User: The target is the sulfur carrier protein ThiS from Candidatus Edwardsbacteria.

Target sequence: MQIILNGKEHQLNRPATINDLLIDLGQDDSRVVAEVNSLIMQRDQYQDVFLNEGDIVEIVKLVGGG

Starting antibody Fv, numbered sequentially along each chain: VH: QVQLQESGPGLVKPSETLSLTCTVSGGSVSSGLAFLGWIRQPPGKGLEWIGSILGNGITSYNPSLKSRVTISVDTSKNQFSLKMNSMTAADTAVYYCARSRVTLGRETSSIKSVFFGYWGQGTLVTVSS VL: QSALTQPPSVSGAPGQRVAISCTGSSANSGGDFNVHWYQQLPRTAPKLLIYGNSFRLSGVPDRFSGSQSGTSASLVITGLQPEDEADYFCQSNEDSAGTNVFGTGTKVTVL

This is the structural model for those sequences.
């Protein structure tokens, strides 16, 4: 399965949720915002959404601070 | 690890109202993209989708059951419920609660497909005098 | 017709291949036909195996595969095992993501 991640082609070796993708990228779900197909995702949705072939995914790191 | 557990009576008299509750742990009932569904299975028969609710209260129902079904959500208890009026012997079944996962579309919005990744154990409801 | 039609039963010996069809109505022929597959072992809740016609969930053996053509989908089990004896259901969304329909169900018997 291939997606577009932050403007570049990205291969997924298995069906993956947004959470699974963040784990693969070594990202903490509290420190990012995920956008899929122009829809900004809420953090509690990351486990409920499976990615599809050709999905346009933006993972944006939150800066500053908490 | 989302988990679901049905609770409610196992015996209902004809013409009475069935009331079931599903308690969800490991995931919020107000997620907005998780459909919270009720599915039933008469003994030895197939699965029948009864209806679903999103955490914001938007419902959809099987057209054949819609006139007697109400599904509701209680976000404070992380629960959702089924009420089914006018029960008959034909409504005897195992009742499951379930929580969906989704894929997203690219146009006009948000959800392309819905499939139930998490199921309760099921509860047998018998309608008998 | 809003139902998804499956054969009532299929059977095979251990090690054989079996296939389960899931056929939509002519009303489904013009749109995306996305089928999800569930296994139901005796006296248990259904378990999701495959979503989106072909995407196998983690922990599902690779002898299970799904495909789709037109208004028909298929679940194939290769190398049939005794533990695969179960009921299998397909499911799709009828018009929008809010409405769901399950297939009629198929009992797989391992001879």
């Amino acid at each position: 399965m291939q997606i577009i991640l932050n403007g570049k082609e990205h291969q997924l070796n298995r069906p993956a949720t947004i959470n699974d993708l963040l784990i693969d990228l070594g990202q903490d779900d509290s420190r990012v915002v995920a956008e899929v197909n122009s829809l900004i995702m809420q953090r509690d949705q990351y486990q409920d959404v499976f990615l599809n072939e050709g999905d346009i995914v933006e993972i944006v790191k939150l800066v500053g601070g908490g | 690890q989302v988990q679901l557990q049905e609770s409610g009576p196992g015996l209902v008299k004809p013409s009475e109202t069935l009331s079931l509750t599903c308690t969800v742990s490991g995931g919020s009932v107000s997620s907005g993209l998780a459909f919270l569904g009720w599915i039933r299975q008469p003994p030895g028969k197939g699965l029948e989708w009864i209806g679903s609710i999103l955490g914001n209260g938007i419902t959809s129902y099987n057209p054949s059951l819609k006139s007697r079904v109400t599904i509701s959500v209680d976000t404070s208890k992380n629960q959702f419920s089924l009420k089914m009026n006018s029960m008959t012997a034909a409504d005897t079944a195992v009742y499951y609660c379930a929580r969906s996962r989704v894929t997203l579309g690219r146009e006009t919005s948000s959800i392309k497909s819905v499939f139930f990744g998490y199921w309760g154990q099921g509860t047998l409801v018998t309608v008998s005098s | 017709q809003s139902a998804l039609t499956q054969p009532p039963s299929v059977s095979g010996a251990p090690g054989q291949r079996v296939a389960i069809s899931c056929t939509g109505s002519s009303a489904n022929s013009g749109g995306d036909f996305n089928v999800h597959w569930y296994q139901q072992l005796p006296r248990t809740a259904p378990k999701l195996l495959i979503y989106g016609n072909s995407f196998r969930l983690s922990g599902v053996p690779d002898r299970f595969s799904g495909s789709q053509s037109g208004t028909s989908a298929s679940l194939v089990i290769t190398g049939l095992q005794p533990e695969d004896e179960a009921d299998y259901f397909c499911q799709s969304n009828e018009d929008s993501a809010g409405t769901n329909v399950f297939g009629t169900g198929t009992k797989v018997t391992v001879l």

Expert: All structures and outcomes here come from computation, not from experimental measurement.

User: What does light F55K do?

Expert: It is predicted to be damaging, so the starting design remains the current lead. Light F55, in CDR-L2, rests against target M1 and P15. With lysine, the model finds no reliable binding arrangement; a charged side chain probably suits this nonpolar patch poorly.

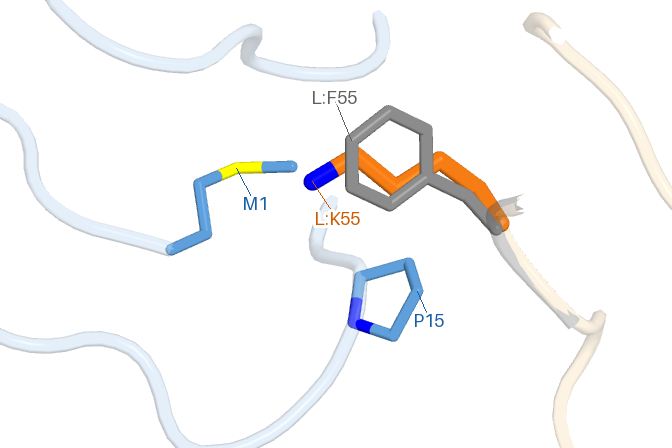
Light F55K overlaid on the earlier design's pose near target M1 and P15, with the old side chain gray, the new one orange and target residues blue. Each close-up shows one of several predicted models, with close polar atoms joined by dashes; only those that persist from model to model count as bonds in the text.

User: What about heavy R106W?

Expert: Computed binding goes down, and arginine stays. In CDR-H3, heavy R106 forms a salt bridge with target D55 and hydrogen bonds to the backbone of target E53 and G54. The tryptophan variant cannot be placed with confidence, perhaps because the ring lacks arginine's charge and multiple hydrogen-bond donors.

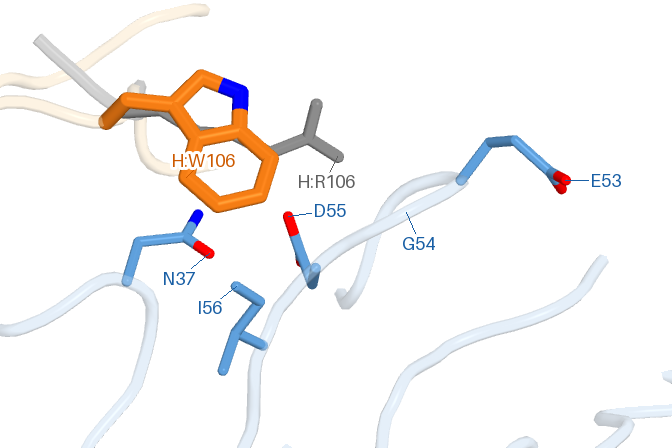
Heavy R106W beside target E53, G54 and D55.

User: And heavy L33F + light Y51F?

Expert: Computed binding rises sharply, making this the current lead. In CDR-H1, heavy L33 contacts only target Q45, whereas phenylalanine also reaches target L39, M41 and V49, plausibly burying more hydrophobic surface. Light position 51, in the framework, lies against target P15 and F50 with either ring. This variant alone cannot divide the credit.

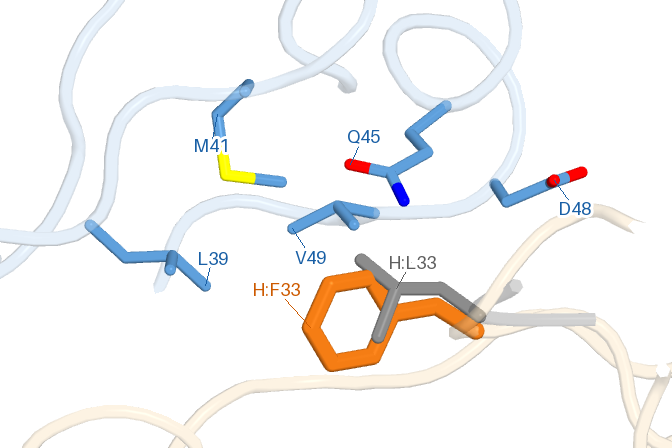
Heavy L33F among target L39, M41, Q45 and V49.

User: How does heavy G32Q fare?

Expert: It is predicted to be advantageous and is carried forward. Both glycine and glutamine at this CDR-H1 position only graze target Q45, so the contacts do not explain the gain.

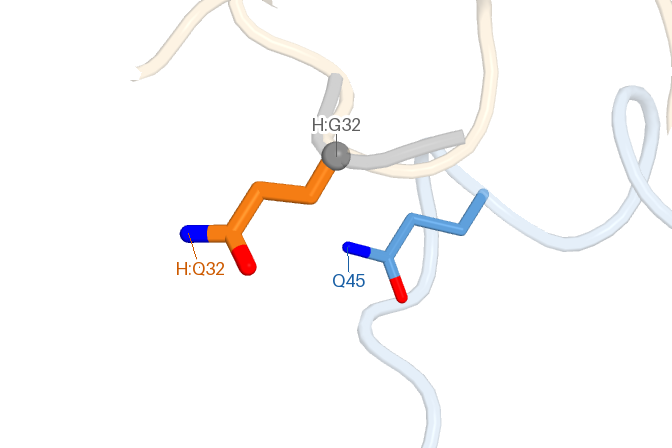
Heavy G32Q next to target Q45.

User: What happens with heavy L104M + light L57M?

Expert: The variant is less likely to bind, by the model, and is dropped. Heavy L104, in CDR-H3, nestles against target V36, M41 and V49. With methionine, the M41 contact and a backbone hydrogen bond to target N52 disappear, and heavy R101 loses its packing against target D48. Light position 57, in CDR-L2, touches target F50 either way. Branched leucine may fit the patch at heavy 104 better, though neither mutation is isolated.

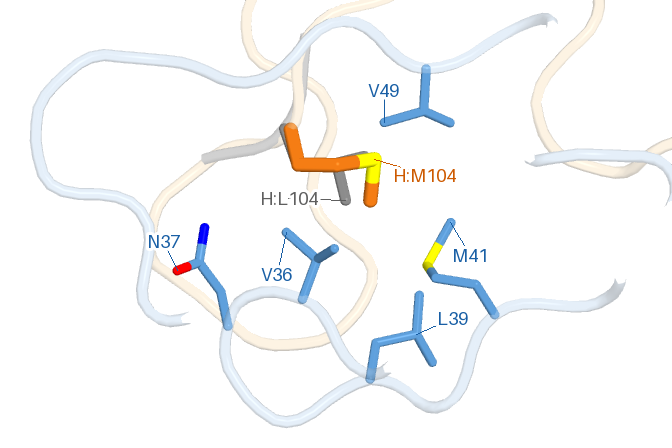
Heavy L104M with target V36, M41 and V49.

User: And heavy T103V?

Expert: Computed binding falls, so threonine stays. Heavy T103, in CDR-H3, contacts target F50 and N52; valine keeps only N52. Heavy G105 also loses its backbone hydrogen bond to target N37, while heavy T108 gains contact with target L39. Replacing the hydroxyl with a methyl group may shift the loop.

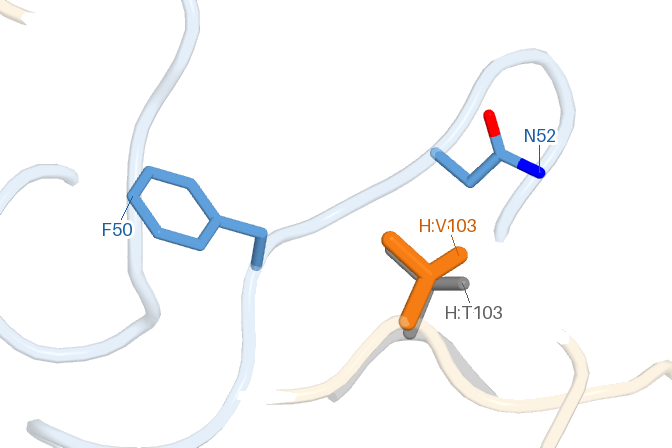
Heavy T103V beside target F50 and N52.

User: What comes of heavy A34Y + heavy L104A?

Expert: The pair is predicted to be severely damaging, and neither is kept. In CDR-H1, heavy A34 hardly reaches target D48, whereas tyrosine hydrogen bonds to it and to the backbone of target D44. Alanine at heavy 104 makes backbone hydrogen bonds but gives up the packing against target V36, M41 and V49. Elsewhere, polar contacts rearrange and heavy T103 leaves target F50. The lost hydrophobic packing probably outweighs the new bonds, although the tyrosine could share the blame.

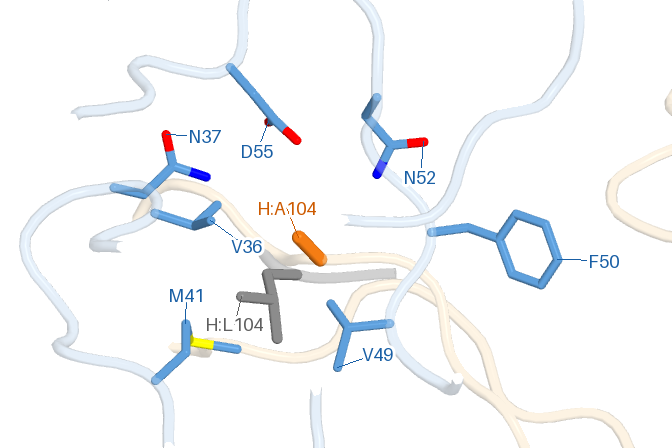
Heavy L104A near target V36, M41, V49, F50 and N52.

User: What does heavy R101Q do?

Expert: Computed binding goes up, and the mutation joins the current lead. Both residues at this CDR-H3 position hydrogen bond to the backbone of target Q47 and lie against target D48 and F50. The positive charge seems unnecessary, but the unchanged contacts leave the improvement unexplained.

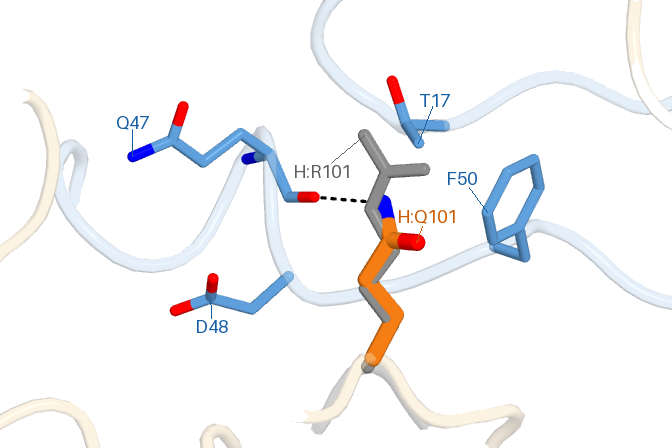
Heavy R101Q with target Q47, D48 and F50.

User: How about heavy T103N + heavy K112Y?

Expert: By the model, this CDR-H3 variant is less likely to bind, so it is set aside. Asparagine gains hydrogen bonds to target N52 and the backbone of target F50, but loses threonine's packing against F50. Heavy K112 brushes target N52, while tyrosine makes no lasting contact. Heavy S109 gains contact with target L39, and heavy R106 loses packing against target G54. Either mutation could be responsible.

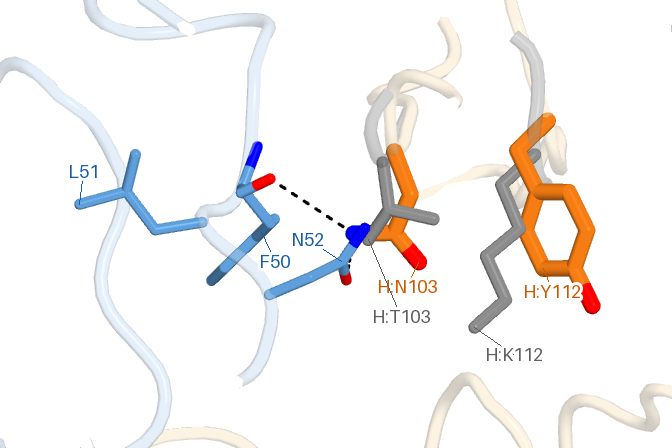
Heavy T103N + heavy K112Y near target F50, L51 and N52.

User: And heavy L104R?

Expert: Computed binding drops steeply, and leucine stays. Arginine keeps contact with target V49 and adds a backbone hydrogen bond to target N52, but loses target V36 and M41. This single mutation supports the inference from the methionine and alanine variants that the patch favors leucine's nonpolar shape.

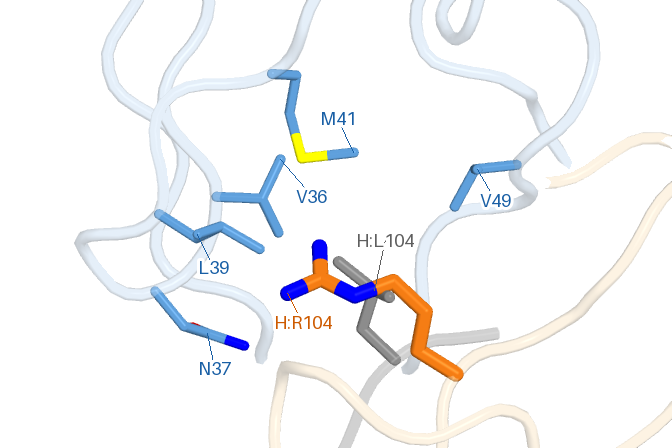
Heavy L104R facing target V36, M41 and V49.

User: What about heavy S109N?

Expert: It is predicted to be tolerated, with no clear change, and the current lead keeps serine. Either residue at this CDR-H3 position merely skims target L39, which suggests a peripheral role.

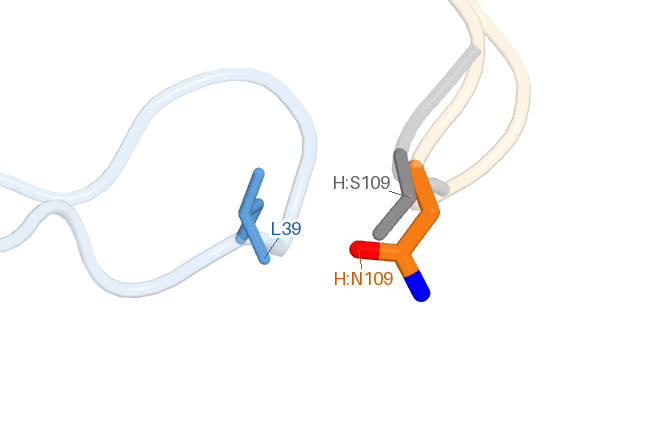
Heavy S109N beside target L39.

User: How does heavy T103N + light D32S fare?

Expert: Computed binding goes down, and the pair is discarded. Heavy N103 again trades packing against target F50 for hydrogen bonds to its backbone and to target N52. Light position 32, in CDR-L1, has no persistent target contact before or after, so suspicion falls on the asparagine.

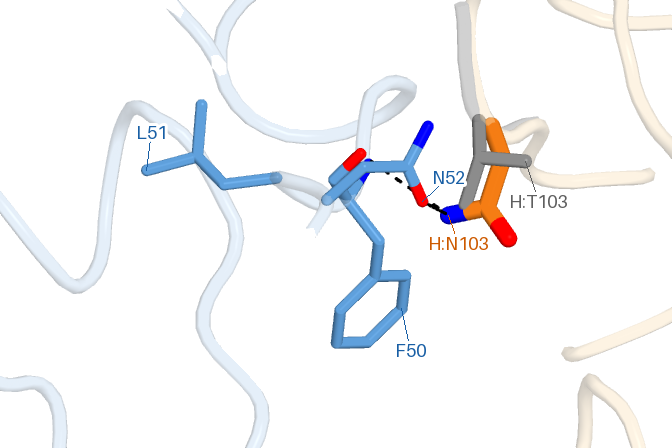
Heavy T103N with target F50, L51 and N52.

User: And heavy F115W + light F55I?

Expert: This combination is predicted to be damaging, leaving the current lead unchanged. Either ring at heavy 115, in CDR-H3, meets target F50. Isoleucine at light 55 keeps target P15 but loses target M1. Its shorter reach may be the cost, though the bulkier tryptophan could also contribute.

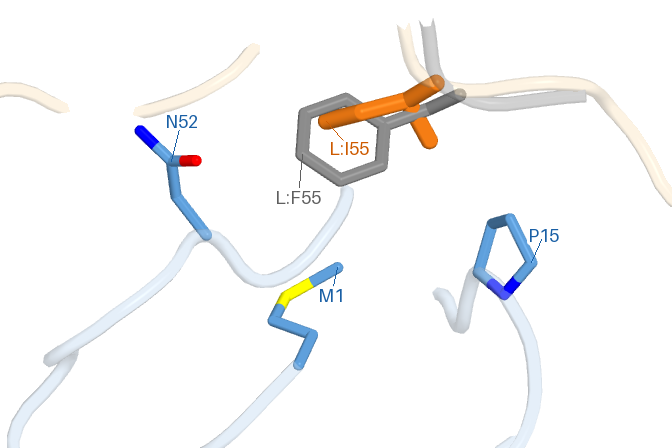
Light F55I near target M1 and P15.

User: What does the reversal light F51Y do?

Expert: It makes the antibody far less likely to bind, by the model, so phenylalanine stays. Tyrosine still contacts target P15 and F50 and adds a hydrogen bond to the backbone of target L51, while heavy T103 gains one to target N52. Those contacts do not explain the loss; burying the hydroxyl may cost more than its bond repays. This suggests that light Y51F contributes to the earlier paired gain.

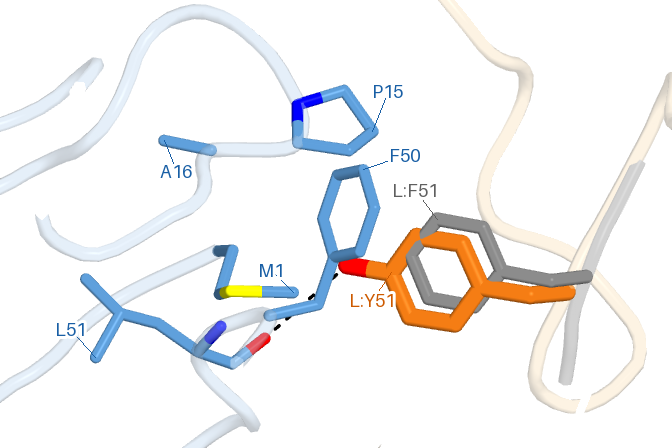
Light F51Y among target P15, F50 and L51.

User: And light D32S alone?

Expert: Computed binding is essentially unchanged, and the mutation is not adopted. Neither residue engages the target steadily. That points to heavy T103N as the damaging member of their pair.

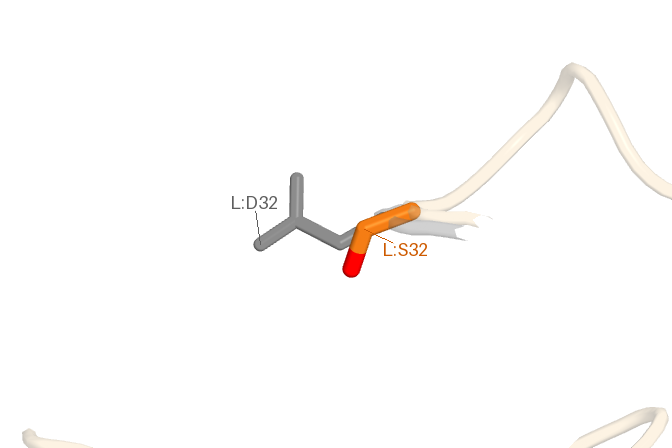
Light D32S, with no target residue close enough to draw.

User: Which design is best overall?

Expert: The one carrying heavy G32Q + heavy L33F + heavy R101Q + light Y51F. Its predicted binding is far better than the starting design's, and its interface is modelled with confidence.

Final sequence: VH: QVQLQESGPGLVKPSETLSLTCTVSGGSVSSQFAFLGWIRQPPGKGLEWIGSILGNGITSYNPSLKSRVTISVDTSKNQFSLKMNSMTAADTAVYYCARSQVTLGRETSSIKSVFFGYWGQGTLVTVSS VL: QSALTQPPSVSGAPGQRVAISCTGSSANSGGDFNVHWYQQLPRTAPKLLIFGNSFRLSGVPDRFSGSQSGTSASLVITGLQPEDEADYFCQSNEDSAGTNVFGTGTKVTVL

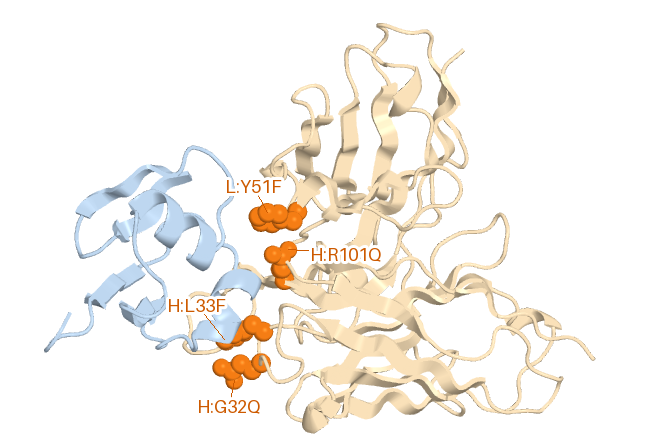
The whole final complex, with the target pale blue, the binder pale orange and side chains that differ from the start as orange spheres.

User: What does this target want from a binder?

Expert: The predictions favor nonpolar cover for two patches. Target V36, L39, M41 and V49 take leucine at heavy 104 alongside phenylalanine at heavy 33, though the latter's separate benefit is unknown. Target M1, P15 and F50 take phenylalanines at light 51, light 55 and heavy 115, supported by light L57.

CDR-H3 also supplies polar anchors: heavy R99 pairs with target D48, the backbone of heavy V102 bonds to that of target D48 and F50, and heavy R106 reaches the backbone of target E53 and G54. The model prefers glutamine at heavy 32 and 101, and threonine at heavy 103.

The predictions argue against charge at heavy 104 or light 55, tryptophan at heavy 106, a hydroxyl at light 51, and giving up hydrophobic packing for extra hydrogen bonds.